The surface we are looking at has an exposed beta strand down its middle, with a helix near one end and loops running alongside. It belongs to a CMP/dCMP-type deaminase domain-containing protein from Candidatus Peregrinibacteria, and a 63-residue minibinder covers it with a strand and a helix of its own. Every structure and binding outcome here comes from computation, and none is measured.

The target sequence is: MPYDERKLVLAARKATHQSHSPYSRFRVGAAVKLVDRTVITGANQENASYGLTVCAERTTIFSANNLGRKKDIVKLACTARKAFDVDGNPIAENDYCAEPSLSCGACRQVIKEAEDLHGSPMILLFDAYNDEKILRFNGVESILPWGFSGKDFGMDLNG

The starting binder is: PPIVLHFQIYDLNTNSTITVRLSLGEDELAEVEVEEEEGGEVDESDREILELLRRLFRKNLQQ

Structure prediction before any mutation:
């Protein structure tokens, strides 16, 4: 596994601590690597109004955008942590990703635009299996079949 | 025609990698082919990940 990809996943794991996730109870962290090796991180910011929730991938890409660096993104890592146990107690011992959190439709659209601005597919890295496995995809199109909602593909990919 | 997807699973405990090729058919995974790289073998956790992805794909087809 490339060392920079390992470090990017670690940065995404650390970023989960910046999450505001009172509704889903999942802390999601993300990190992007730029062409110059700069790393930018972010975490999900939930709101009671669904339209105002911003996923970790979007907070991170928007941070890069705010620095004028949206077209420089080459890799993205994403991880999720369960914030509370079944009894509602905060958990630090379960600070790991049990199942991969493949990006939602809104995040995939934002990732696709960043890929198009850069001119090549983005490497996508997802934590899995209690932080023991990492899934590596080449480009956002490679994760499209695993959509979580039928409306994730609100655009017509076929024209 | 089936959608063919290619991705990798890194194993952080063994420092091994497998390459997974999925052929996605109309209503199920038509074919799953695993290619070993650098001493990686498919283990039970890889099968659990692949089963999860198969369930997500089937759910997506029904929408």
């Amino acid at each position: 596994m490339p060392y920079d990809e390992r470090k990017l996943v670690l940065a995404a794991r650390k970023a989960t601590h910046q999450s505001h996730s009172p509704y889903s109870r999942f802390r999601v962290g993300a990190a992007v690597k730029l062409v110059d090796r700069t790393v930018i991180t972010g975490a999900n910011q939930e709101n009671a109004s669904y339209g105002l929730t911003v996923c970790a991938e979007r907070t991170t890409i928007f941070s890069a955008n705010n620095l004028g660096r949206k077209k420089d993104i080459v890799k993205l890592a994403c991880t999720a942590r369960k914030a509370f146990d079944v009894d509602g107690n905060p958990i630090a011992e379960n600070d790991y990703c049990a199942e991969p959190s493949l990006s939602c439709g809104a995040c995939r659209q934002v990732i696709k635009e960043a890929e198009d601005l850069h001119g090549s597919p983005m490497i996508l890295l997802f934590d899995a299996y209690n932080d023991e496995k990492i899934l590596r995809f080449n480009g956002v199109e490679s994760i499209l079949p695993w959509g979580f909602s039928g409306k994730d593909f609100g655009m017509d990919l076929n024209g | 025609p089936p959608i063919v997807l290619h991705f990798q699973i890194y194993d952080l405990n063994t420092n091994s990698t497998i390459t997974v090729r999925l052929s996605l058919g109309e209503d199920e995974l038509a074919e799953v082919e695993v290619e070993e790289e650098e001493g990686g073998e498919v283990d039970e956790s890889d099968r659990e990940i692949l089963e999860l992805l198969r369930r997500l794909f089937r759910k997506n087809l029904q929408q």

Each variant is compared with the parent sequence, meaning the best design so far.

It seems from the prediction that the I9F, F57L variant binds far less strongly than the starting parent. On the binder's first strand, Phe9 touches the target's Lys133 and Leu135, as isoleucine did, and Leu57 in the helix still meets target Pro145. However, binder Ile49 loses target Leu135, and binder Leu52 loses target Pro100. The larger ring may be crowding the helix, although either substitution could be responsible.

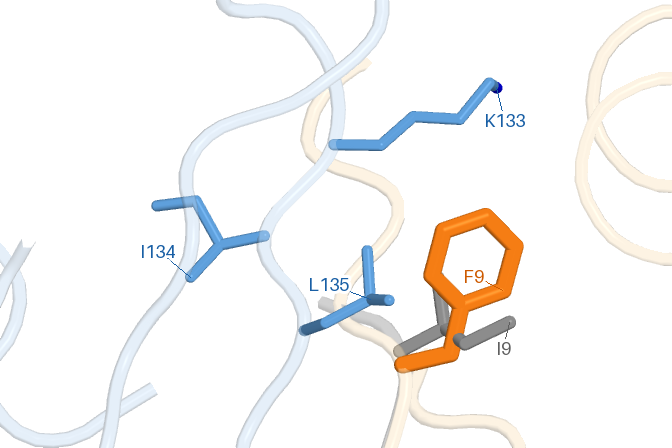
I9F beside target Lys133, Ile134 and Leu135, with the old side chain gray, the new one orange and the target's residues blue. Only one of the repeated predictions is pictured each time, with dashes for its possible hydrogen bonds; the text follows the consensus of the predictions, so the two can differ.

For L5I with Y10F, the prediction is a neutral change. Ile5, on the binder's strand, keeps the target's Pro145 and Trp146 and adds Ser142. Without a hydroxyl, Phe10 gives up hydrogen bonds to target Glu5 and Arg136, along with some packing, but its backbone still pairs with Ile134. Those side-chain bonds may be worth little.

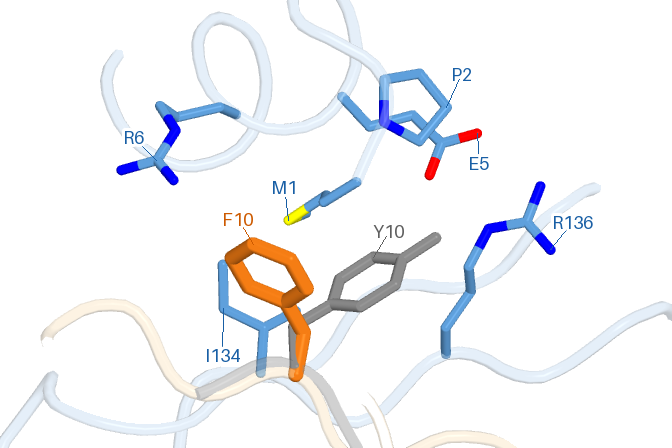
Y10F with target Met1, Pro2, Glu5, Arg6, Ile134 and Arg136.

Now we make F7Y, Q8S and L12A, and the computed outcome is a large decline. Tyr7 rests on target Phe137 as phenylalanine did. Ser8 and Ala12 keep their backbone hydrogen bonds, but the serine loses glutamine's side-chain grip on target Arg136, and the alanine, in the loop after the strand, loses leucine's packing on target Glu132 and Ile134. Backbone pairing alone appears to be insufficient.

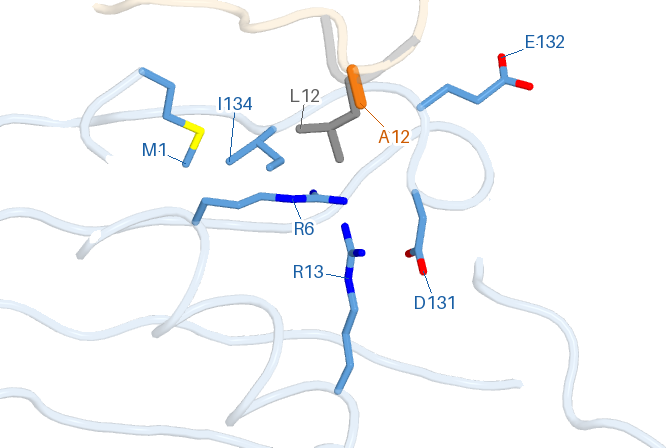
L12A with target Met1, Arg6, Arg13, Glu132 and Ile134.

The H6R, L53M variant is predicted to bind more strongly than the parent. The binder's new Arg6 only grazes target Phe137 and Ser142, where histidine had no lasting contact. In the helix, position 53 trades target Trp146 for Phe137, and flexible, nonpolar methionine plausibly fits that aromatic surface well. We cannot divide the credit, and both substitutions enter the parent sequence.

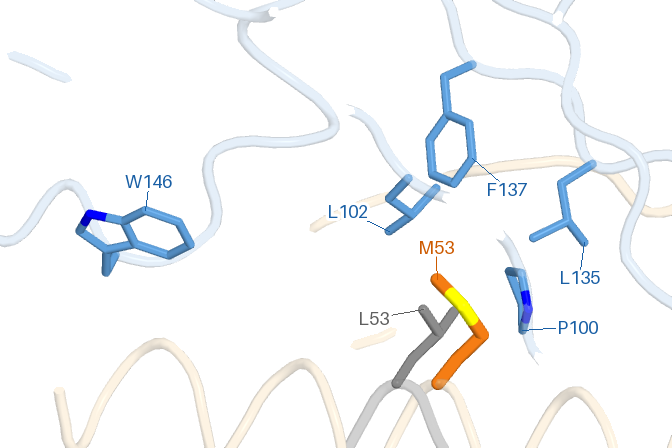
L53M with target Pro100, Leu102, Leu135, Phe137 and Trp146.

Y10I with N60E comes out neutral in the calculation. Ile10 loses target Pro2 and the hydrogen bond to Arg136, yet still packs against Met1 and Arg136 and pairs with Ile134. Late in the binder's helix, Glu60 settles against target Trp146, which asparagine only brushed. Again the tyrosine hydroxyl looks dispensable, and the parent stays.

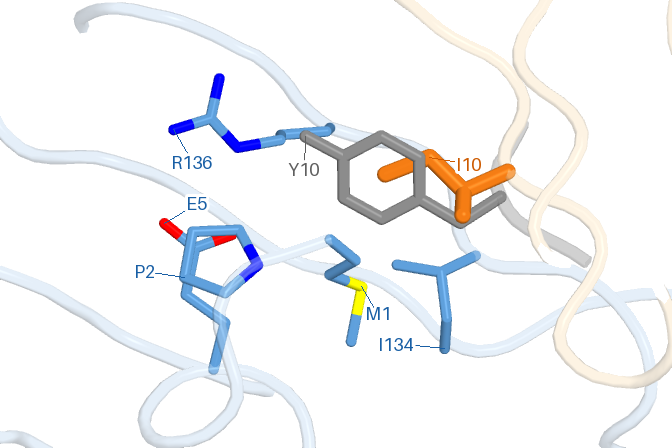
Y10I with target Met1, Pro2, Glu5, Ile134 and Arg136.

We change the binder's strand with L5H and D11Q, and predicted binding is about the same. Position 5 moves from the target's Phe137 and Ser142 to Pro145. Uncharged Gln11 still lies against target Lys133 but cannot form aspartate's salt bridge. New packing by binder Phe7 and Leu22 on target Trp146 may offset the losses.

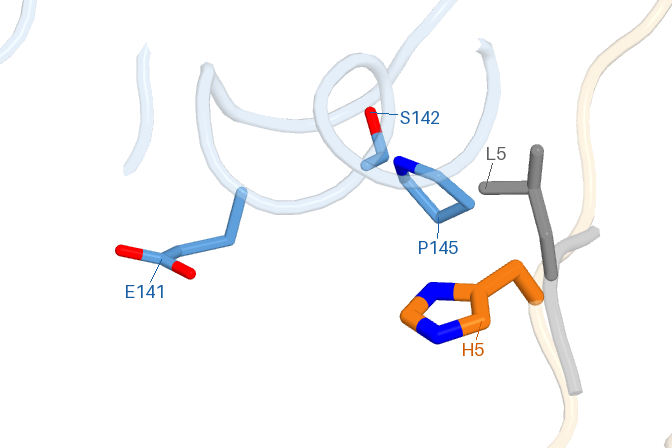
L5H near target Glu141, Ser142 and Pro145, with the old binder laid onto the new pose.

The variant with I3P, Y10I and L12F seems, as modelled, to bind more strongly than the parent. Pro3, near the binder's N-terminus, meets target Trp146, where isoleucine only skimmed Pro145. Ile10 again sheds the tyrosine's hydrogen bond. Phe12 keeps leucine's contacts and extends to Val9, Leu10 and Arg13 on the target's helix. A broad ring suits these nonpolar side chains and the arginine's stalk, so it is the likeliest contributor, though it is not tested alone. All three substitutions are carried forward.

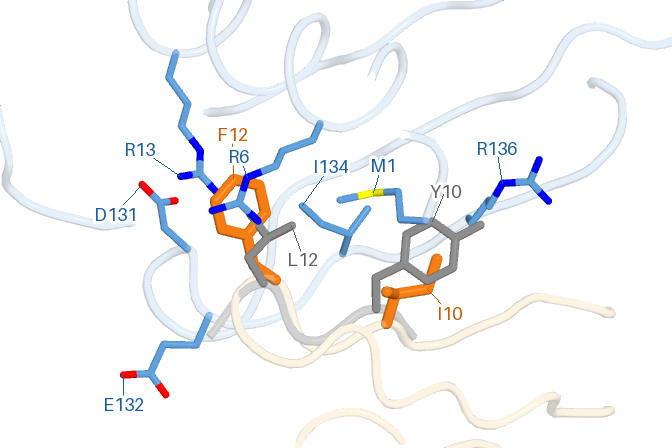
L12F and Y10I with target Met1, Arg6, Arg13, Glu132, Ile134 and Arg136.

For L52R with M53H, both in the binder's helix, the prediction is a setback. Arg52 gains a salt bridge to target Glu99 but loses leucine's contact with Pro100. Methionine at 53 was nestled against target Leu102, Leu135 and Phe137, whereas histidine hardly reaches Pro100 and Leu135. The added charge pair apparently cannot pay for the lost hydrophobic packing.

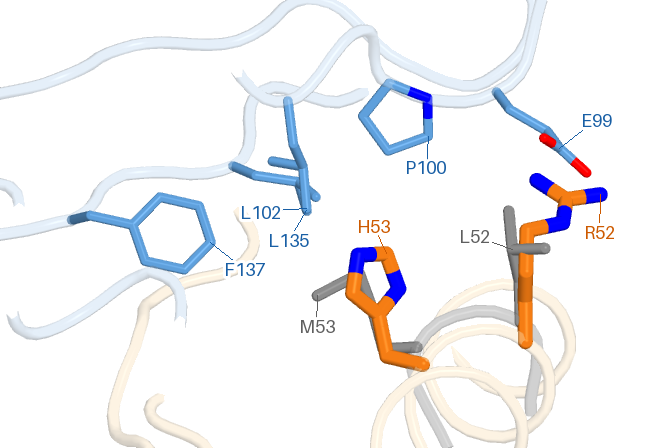
M53H and L52R with target Glu99, Pro100, Leu102, Leu135 and Phe137.

We put F7L and Q8F into the strand, and computed binding declines. Leu7 still touches target Leu135 and Phe137, though with a smaller side chain, and binder Met53 loses target Leu135. Phe8 keeps the backbone pairing and lies against target Arg136, but cannot hydrogen bond to it as glutamine's side chain did. As with serine here, that missing bond may be part of the cost.

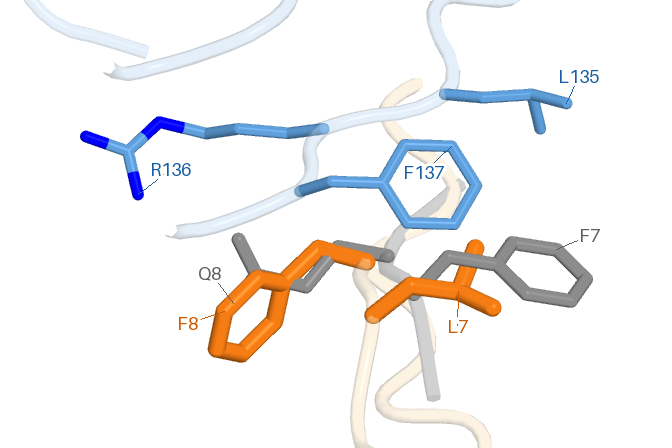
Q8F and F7L with target Leu135, Arg136 and Phe137.

It appears that the I9M, F12H, L61T variant has weaker predicted binding than the parent. Met9 keeps target Leu135 but lets go of Lys133, and position 61 makes no lasting contact as either residue. His12 adds a hydrogen bond to target Arg6, yet loses phenylalanine's packing on the target's helix and Ile134. A smaller, polar ring seems a poor match for that patch.

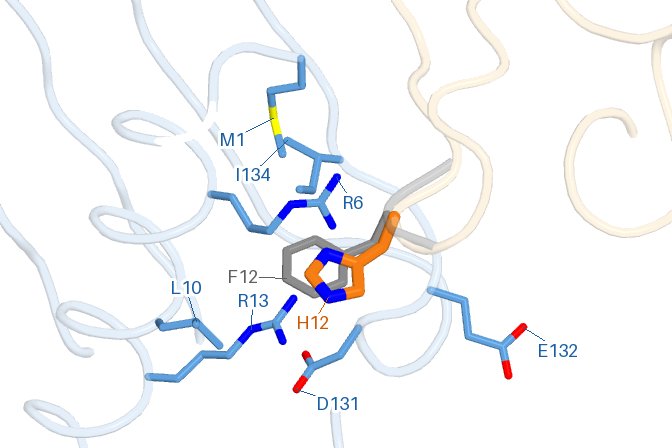
F12H with target Met1, Arg6, Leu10, Arg13, Glu132 and Ile134.

S45A with L61V gives a predicted improvement. At the start of the binder's helix, Ala45 keeps serine's contact with target Tyr129 and adds packing on Lys133. Alanine favors helices, and its methyl group may sit comfortably between the ring and the lysine's carbon chain. Val61, like leucine, stays clear of the target, though an indirect effect is possible. This pair joins the parent sequence.

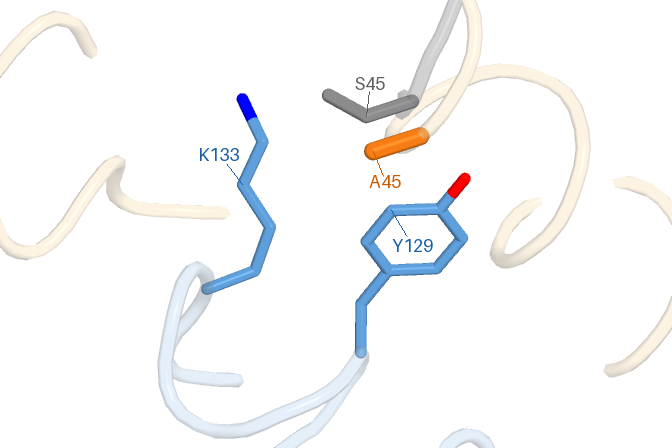
S45A with target Tyr129 and Lys133.

We alter the helix with E48I, L56Q and N60E, and the modelled outcome is essentially no change. Ile48 leans on target Tyr129 as glutamate did, and position 56 only brushes target Trp146 either way. Glu60 reaches target Leu144, where asparagine has no lasting contact in this parent, but no net benefit shows.

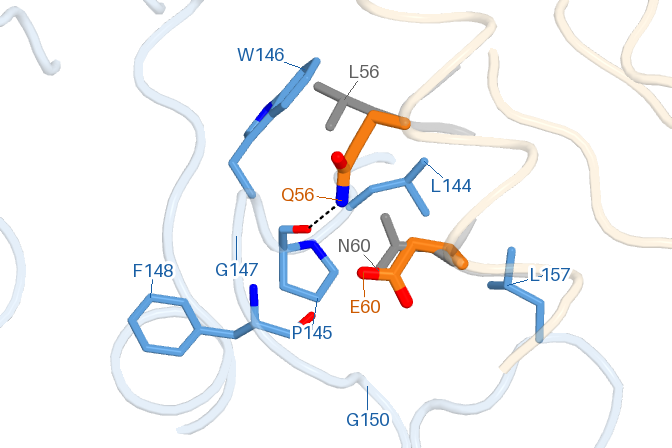
N60E and L56Q near target Leu144, Pro145, Trp146 and Phe148, with the old binder laid onto the new pose.

The P1S, N60E variant is expected to bind about as strongly as the parent. The binder's first residue stays off the target in both forms. This time Glu60 forms a salt bridge with target Arg108 and a backbone hydrogen bond to Trp146. Its partners shift from variant to variant, which suggests a loose attachment at the rim.

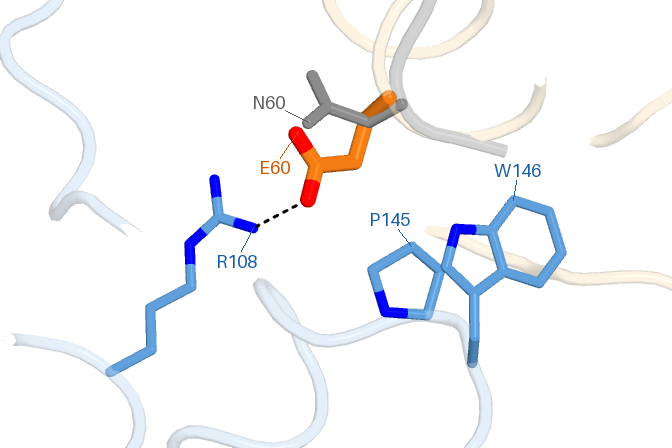
N60E near target Arg108, Pro145 and Trp146, with the old binder laid onto the new pose.

For L5F with D46E, the calculation shows a setback. On the strand, Phe5 keeps target Ser142 but loses leucine's contact with Phe137. In the helix, Glu46 preserves aspartate's salt bridge to target Lys133 and adds packing there. Histidine at 5 also lost Phe137, in a neutral variant, so these contacts do not clearly explain the decline.

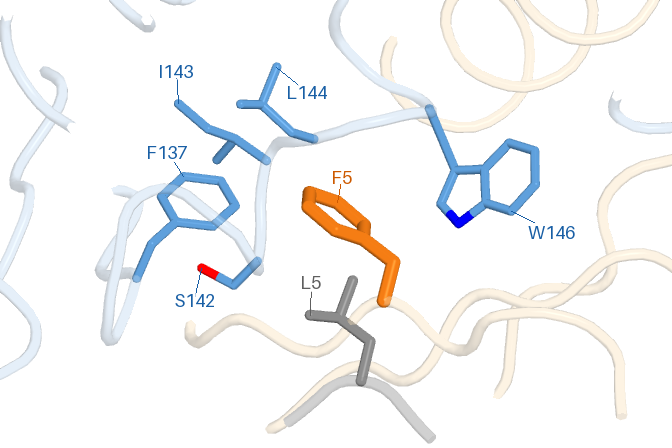
L5F with target Phe137, Ser142, Ile143, Leu144 and Trp146.

We make E48I and N60E together, and predicted binding holds level. Ile48 again takes over glutamate's contact with target Tyr129, so the charge there seems unnecessary. Glu60 now only skims target Arg108 and Phe148, with no salt bridge.

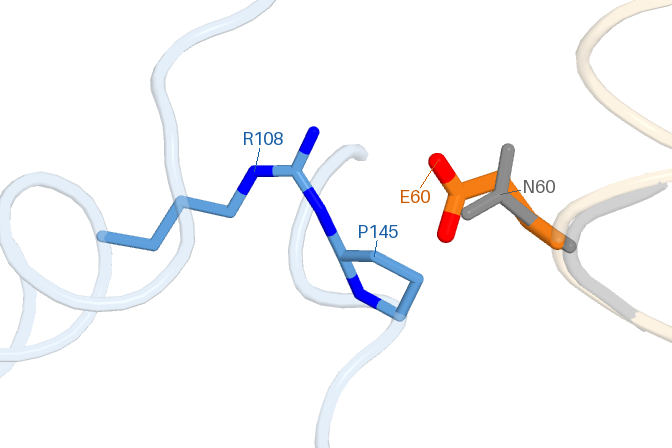
N60E near target Arg108 and Pro145, with the old binder laid onto the new pose.

The D43W, K59Y, N60Y variant seems, by computation, to bind less strongly than the parent. In the loop before the binder's helix, Trp43 replaces a salt bridge to target Lys133 with a glancing touch, and binder Ala45 also loses that lysine. Position 59 remains out of contact, while Tyr60 picks up target Leu144. Disturbing the group around Lys133 is the most plausible cost.

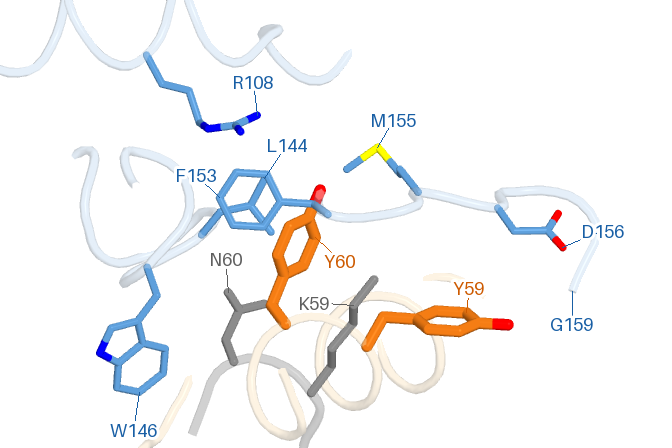
N60Y and K59Y with target Arg108, Leu144, Trp146 and Phe153.

For R6L, I9M and F12I, the prediction is a large setback. Binder Leu6 only grazes target Phe137 and Ser142, as arginine did, and Met9 exchanges target Lys133 for Leu135. Ile12 keeps the backbone hydrogen bonds and target Ile134, but loses the ring's packing on Met1, Arg6, Val9, Leu10 and Arg13. Being nonpolar is probably not enough here without the reach of phenylalanine.

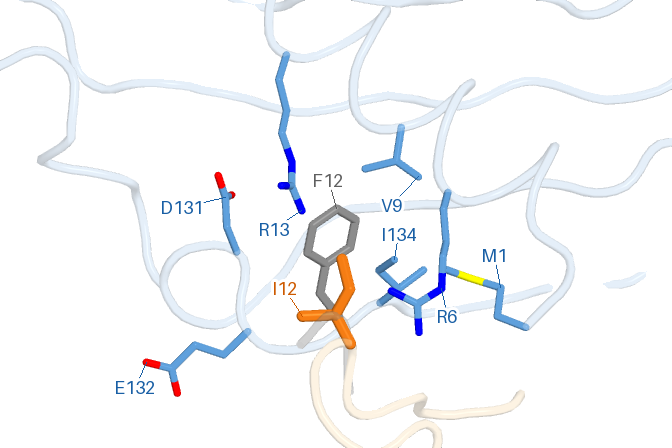
F12I with target Met1, Arg6, Val9, Arg13, Glu132 and Ile134.

The best design overall therefore carries I3P, H6R, Y10I, L12F, S45A, L53M and L61V. It is predicted to bind far better than the starting binder, and its interface is modelled with confidence.

Its sequence is: PPPVLRFQIIDFNTNSTITVRLSLGEDELAEVEVEEEEGGEVDEADREILELMRRLFRKNVQQ

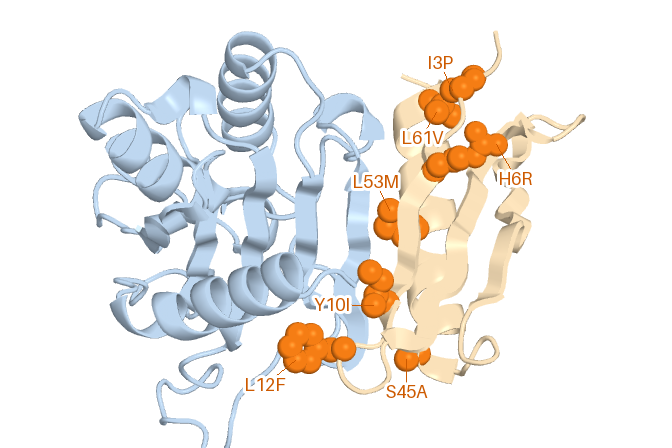
The whole final complex, with the target pale blue, the binder pale orange and the side chains that differ from the start as orange spheres.

So what does this target want? Since the substitutions come in groups, each preference is an inference. The predictions favor a strand whose backbone pairs at binder positions 8, 10 and 12 with target Arg136, Ile134 and Glu132. They favor glutamine at 8 to hydrogen bond with that arginine, isoleucine at 9, and a large nonpolar ring at 12 against the target's helix. Position 10 accepts tyrosine, phenylalanine or isoleucine.

They also favor hydrophobic cover for target Leu135, Phe137 and Pro100, supplied by binder Leu5, Phe7, Ile49, Leu52 and Met53. Around target Lys133, they favor binder aspartates at 43 and 46 and a small alanine at 45, while the charge at 11 looks more negotiable. Changes at binder positions 48 and 60 bring no evident gain. What the predictions discourage is shrinking the side chain at 12, replacing the isoleucine at 9, putting a bulky ring in place of the acid at 43, and trading nonpolar packing for a new polar contact.